The target was a type III secretion system protein from Vibrio.

Target sequence: MDLQVLRNVEQLVSLLRLPQTEVAEILEIHQSPYGLRLEVIGERLMLTSWLLEIDSLELDYALKQNQPERFKGLPQRLFIIKNKLFISALCPSQFDARQWFWVCKKQREFLIQLVGGKNVCQ

Starting binder: QKYRFFKTSPPHDGYIYKNGKKYFVSNIPIDDEEFAERLAKRLRKYGKAIVKDIDGWFVVTLTFLSPLN

Predicted starting complex, target first:
């Protein structure tokens, strides 16, 4: 793993205000009902966010509303495993920690939108 | 574990051109066939939705009815 990438991941962890200090090529952070995975691939970072236990109702509406402009042209891959929705992006090699943080934030905002107009009181 | 999130490169979202108009295509790989078929059925109100088996993934492909600008 590139040392510069490691330093940038350390900065990202700080921006995310995570208590964990040991940086590795794969970090998984669980913030139920949400999660975040950071995976270093060469000089690039793959950022994956997920939402636990989804119902299909909000997914179809949110997909209709959230077309490409939400991520300023950075492609996102959506996939579903065991009723969890994942949104993932392989970031360009020139991204710094603040740009990675922006992607994480936008991924989380997208997932929160899938909970939709429903008030999540519980 | 049964899955690697990045075992294969799932199809990217993309575009198609039809009669000079550009349409957005969404691709969603899903590990469960029943879930994929239910989602595709619901998505047909927004466009053409099909399910394809690609490398053990059930990929829901949605081409939206309305063109992009």
């Amino acid at each position: 793993m590139d040392l510069q990438v490691l330093r940038n991941v350390e900065q990202l962890v700080s921006l995310l205000r995570l208590p964990q200090t040991e940086v590795a090529e794969i970090l998984e952070i669980h913030q139920s009902p949400y999660g975040l995975r950071l995976e270093v691939i060469g000089e690039r970072l793959m950022l994956t966010s997920w939402l636990l236990e989804i119902d299909s109702l909000e997914l179809d509406y949110a997909l209709k509303q959230n077309q490409p402009e939400r991520f300023k042209g950075l492609p996102q891959r959506l996939f579903i495993i065991k009723n969890k929705l994942f949104i993932s992006a392989l970031c360009p090699s020139q991204f710094d920690a603040r740009q990675w943080f922006w992607v994480c934030k936008k991924q989380r905002e997208f997932l929160i939108q899938l909970v939709g107009g429903k008030n999540v009181c519980q | 574990q049964k899955y690697r999130f990045f075992k294969t490169s799932p199809p990217h979202d993309g575009y198609i051109y039809k009669n000079g108009k550009k349409y957005f295509v969404s691709n969603i790989p899903i590990d469960d066939e029943e879930f994929a078929e239910r989602l595709a059925k619901r998505l047909r109100k927004y466009g053409k939705a099909i399910v394809k088996d690609i490398d053990g993934w059930f990929v829901v492909t949605l081409t939206f009815l309305s063109p992009l600008n």

All structures and outcomes described here were predicted rather than measured, and may not reflect real binding.

With R42W, the binder was predicted to bind worse than the starting design. In the binder's first helix, Arg42 had formed a salt bridge with target Asp60, lain against target Leu57 and hydrogen-bonded to its backbone. Tryptophan could not be placed reliably, but it lacks the charge for that salt bridge.

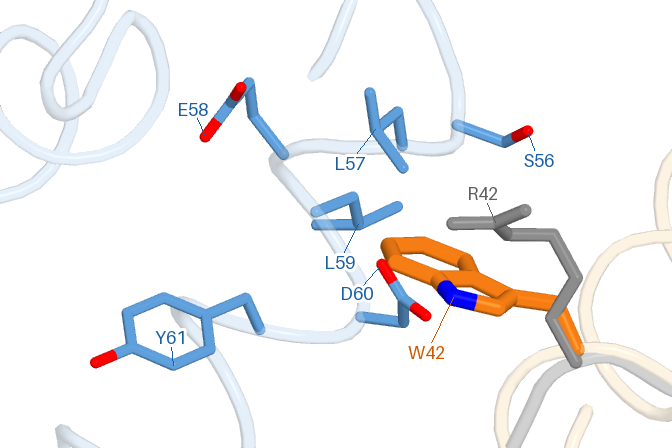
R42W overlaid on the earlier design's pose, with the old side chain gray, the new one orange and target residues, including Leu57 and Asp60, blue. These views use one predicted model apiece and draw its polar contacts as dashes; the discussion ignores those that don't recur across predictions.

Relative to the starting design, R42M weakened the modelled association. Methionine's position was also uncertain. It is long and flexible like arginine but neutral, so the two substitutions together suggested that positive charge mattered beside target Asp60.

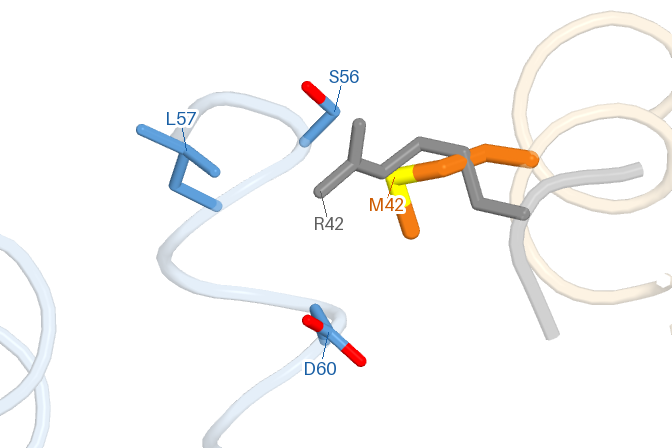
R42M with target Ser56, Leu57 and Asp60.

In silico, the F6P variant's affinity improved over the start, and it became the current lead. Binder Phe6, in a loop, had made no consistent contact, whereas proline rested on target Phe79 and may also have stiffened the loop. Binder Pro29 gained contact with target Arg77, while the first helix lost some contacts.

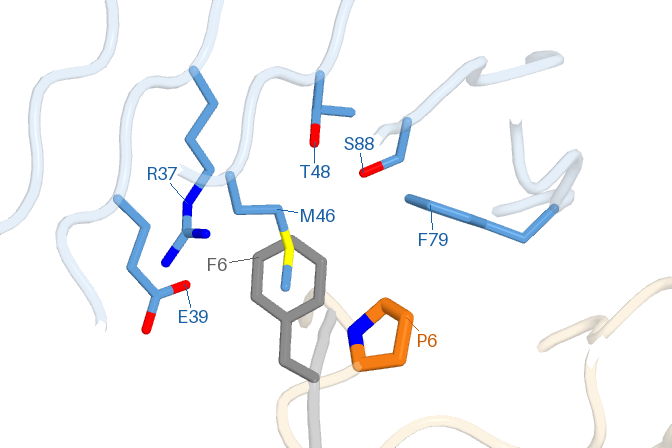
F6P among target residues including Met46, Thr48 and Phe79.

Y3L/S9Q diminished predicted binding and was set aside. Binder Tyr3 had touched target Trp50, Ile81, Lys82, Lys84 and Phe86, of which leucine kept only Trp50 and Phe86. Binder Gln9 leaned on target Arg77 more than serine had, while binder Pro29 lost that contact. Removing the broad aromatic ring was a plausible cause, though neither substitution was tested alone.

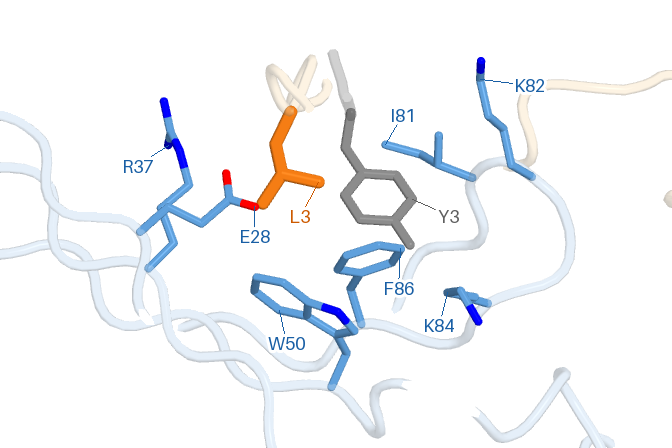
Y3L with target Trp50, Ile81, Lys82, Lys84 and Phe86.

The I30W variant, modelled with the target, appeared a far weaker binder than the current lead. Ile30, in the binder's second strand, had sat against target Ile80, and tryptophan had no dependable placement. Its bulk may have disturbed the stretch where binder and target backbones paired.

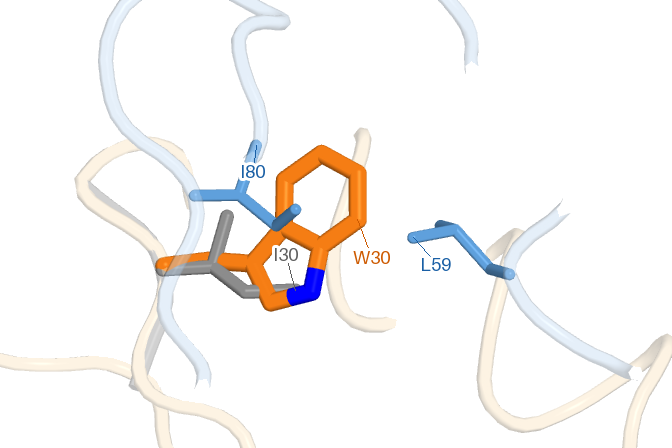
I30W beside target Leu59 and Ile80.

P10E gave a binder predicted to be tighter than the current lead, and was carried forward. Binder Pro10 had made a backbone hydrogen bond to target Arg77. Glutamate only grazed that arginine, and binder His12 lost its hold on it too. The contacts did not explain the gain, although a freer backbone or charge attraction might have contributed.

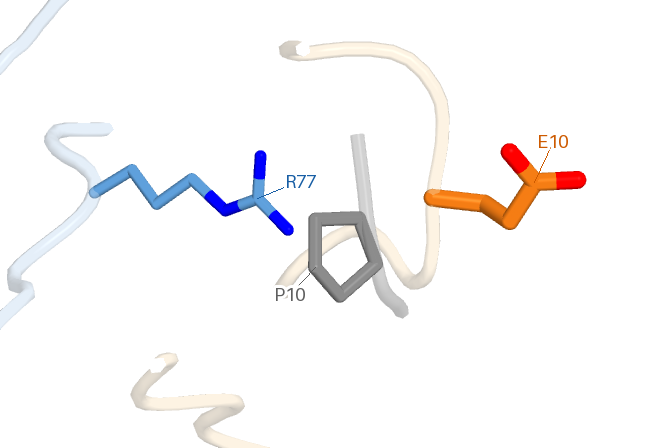
P10E next to target Arg77.

With T8F, the binder was expected to bind about equally well, so the lead stood. Binder Thr8 had only brushed target Met46 and Arg77, while phenylalanine settled against both and reached target Ser88. More contact from this loop position brought no clear benefit.

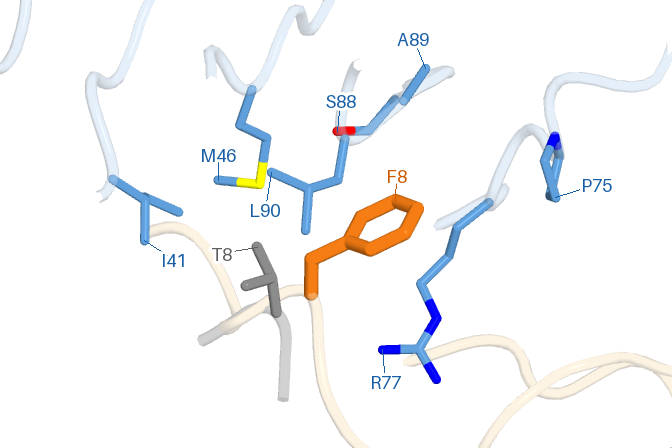
T8F among target residues including Met46, Arg77 and Ser88.

Relative to the current lead, Y3H/F5T weakened the computed association. Histidine held none of binder Tyr3's contacts. Binder Phe5 had spanned target Arg37, Thr48, Trp50, Phe79, Ile81 and Phe86, but threonine retained only Phe79. Smaller, more polar side chains probably covered this largely hydrophobic surface poorly, though their separate effects were unresolved.

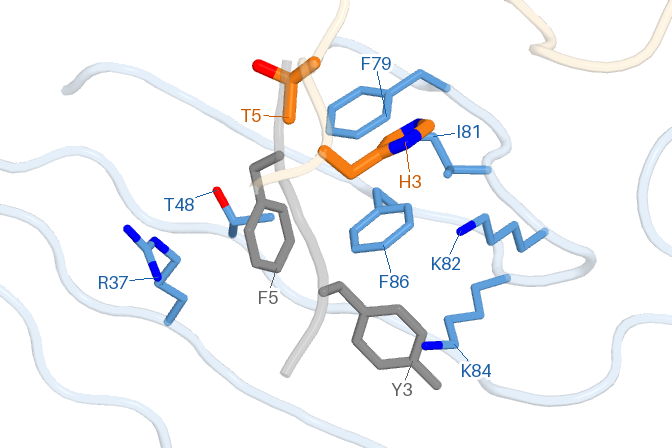
Y3H/F5T with target residues including Arg37, Phe79, Ile81 and Phe86.

In silico, the E10L variant's affinity improved, making it the current lead. Binder Leu10 restored the backbone hydrogen bond to target Arg77, and binder His12 again hydrogen-bonded to that residue. Negative charge was evidently unnecessary here. Since proline had supported the same bonds, leucine may have allowed them with less loop strain.

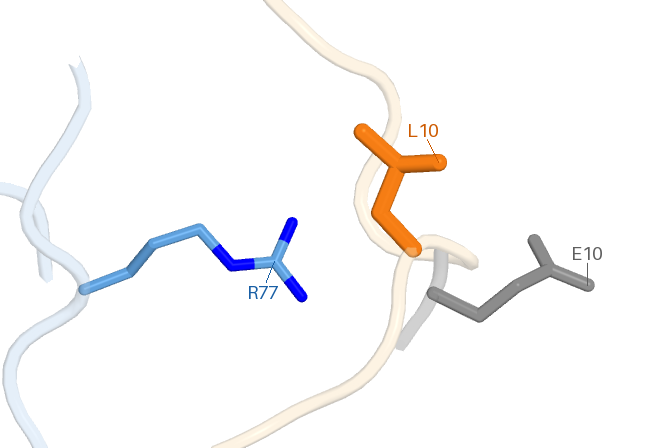
E10L next to target Arg77.

Predicted binding was diminished by S26Q. Ser26, in the binder's second strand, had scarcely reached target Leu63. Glutamine lay against target Leu63 and Asn66, hydrogen-bonding to the former's backbone and to the latter. However, binder Lys2, Pro11 and Tyr46 lost hydrogen bonds to target Lys82, Arg77 and Asp60, respectively, which may have outweighed the local gain.

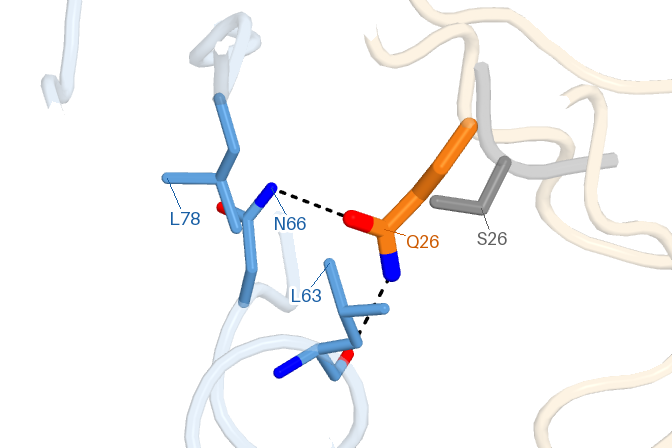
S26Q with target Leu63, Asn66 and Leu78.

Modelled in the complex, L62F seemed a weaker binder than the current lead. In the binder's fourth strand, phenylalanine pressed on target Leu63, which leucine had only skimmed, while binder Leu68 lost contact with target Lys64. This small exchange did not clearly account for the decline.

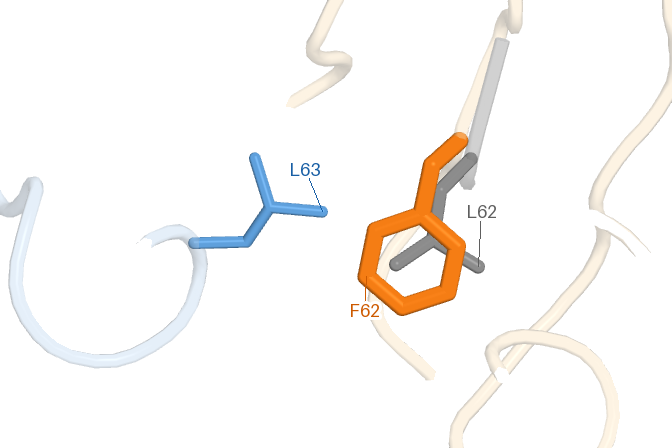
L62F beside target Leu63.

F35A gave predicted binding on par with the current lead, which was retained. Phe35, in the binder's first helix, had contacted target Leu59, Ile80 and Asn83, and alanine held none of them. Shifts elsewhere may have compensated, including binder Ile28 meeting target Leu59 and binder Arg42 hydrogen-bonding to the backbone of target Ser56.

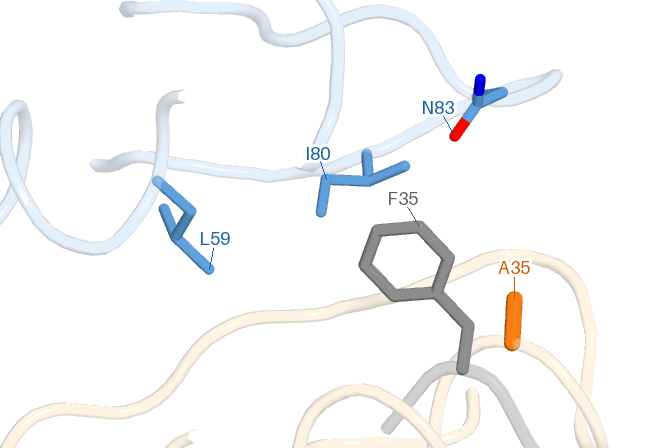
F35A with target Leu59, Ile80 and Asn83.

With F24G, the binder was expected to bind about as well as the current lead, which stayed in place. Neither residue at this second-strand position touched the target consistently, so the ring apparently contributed little to the interface in this background.

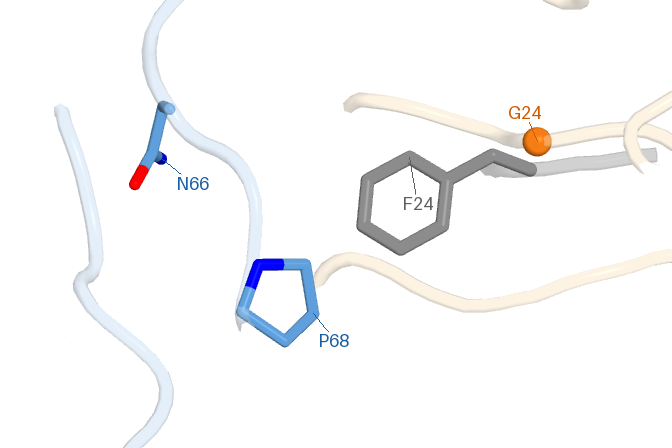
F24G near target Asn66 and Pro68.

Repeated on the current lead, I30W greatly weakened the predicted association. This time tryptophan lay against target Leu59 and Ile80, but binder Phe35 lost both and binder Ile28 lost target Ile80. The large ring seemed to displace its neighbours. Because F35A had shed the same contacts with little effect, crowding was a likelier cause than those losses alone.

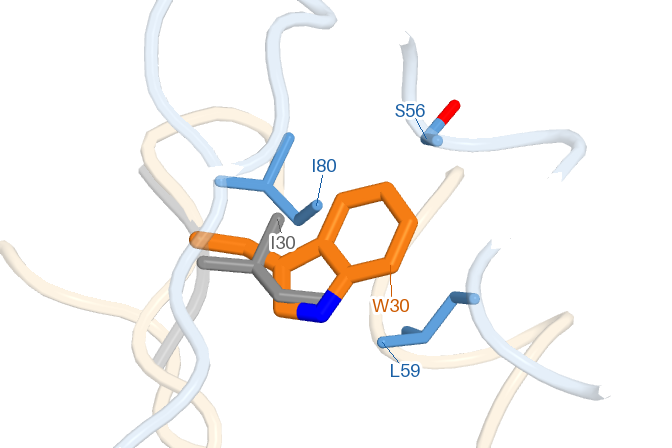
I30W with target Ser56, Leu59 and Ile80.

In silico, the R4V variant's affinity was level with the current lead, and the substitution was not kept. Arginine and valine both made only glancing contact with target Ile81, suggesting that this binder loop position depended little on charge or length.

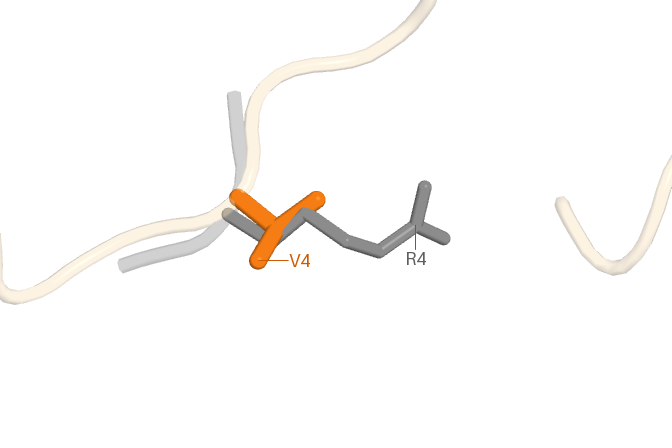
R4V, with no target residue close enough to be drawn.

S26Q/L62F enhanced predicted binding and became the current lead, although each substitution alone had fared worse in the same background. Where serine and leucine had hardly met target Leu63, binder Gln26 and Phe62 both rested on it, and Gln26 hydrogen-bonded to its backbone and to target Asn66. Binder Pro6 and Thr8 gained contacts with target Arg77 and Ile41, respectively, while binder Tyr3 lost target Trp50 and Lys82. The new side chains' target contacts matched those in the single variants and so did not explain the reversal. Filling both positions together may have seated the binder differently.

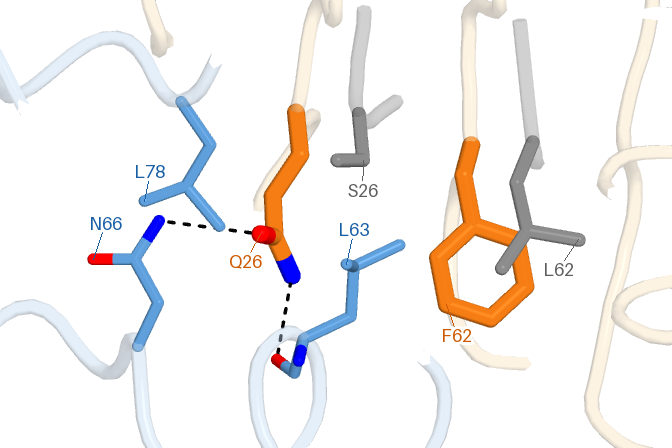
S26Q/L62F with target Leu63, Asn66 and Leu78.

This variant was the best overall. It carried F6P/P10L/S26Q/L62F relative to the start and was predicted to bind far better.

Final binder: QKYRFPKTSLPHDGYIYKNGKKYFVQNIPIDDEEFAERLAKRLRKYGKAIVKDIDGWFVVTFTFLSPLN

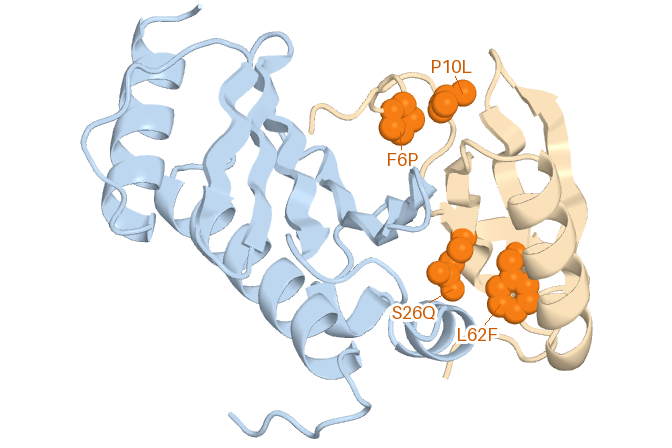
The whole final complex, with the target pale blue, the binder pale orange and the side chains of F6P/P10L/S26Q/L62F as orange spheres.

The predictions favored a binder that paired with the edge of a target strand and covered the hydrophobic surfaces around it. Binder Pro29 and Asp31 formed backbone hydrogen bonds with target Ile80, against which binder Ile28 and Ile30 also lay. In the binder's N-terminal loop, aromatic Tyr3 and Phe5 covered the patch around target Trp50, Phe79 and Phe86, with proline preferred at position 6. Leucine did best of the residues tried at position 10, where the backbone engaged target Arg77. Along the target's helix, the models favored a positive side chain at binder position 42 opposite target Asp60, and hydrogen-bonding Gln26 together with aromatic Phe62 around target Leu63.

Binder positions 4, 8, 24 and 35 tolerated the substitutions tried, so contact alone was a poor guide to importance. The predictions argued against neutral replacements for binder Arg42, shrinking binder Tyr3 and Phe5 together, introducing S26Q or L62F without the other and, most strongly, putting bulky tryptophan in place of the binder's compact Ile30.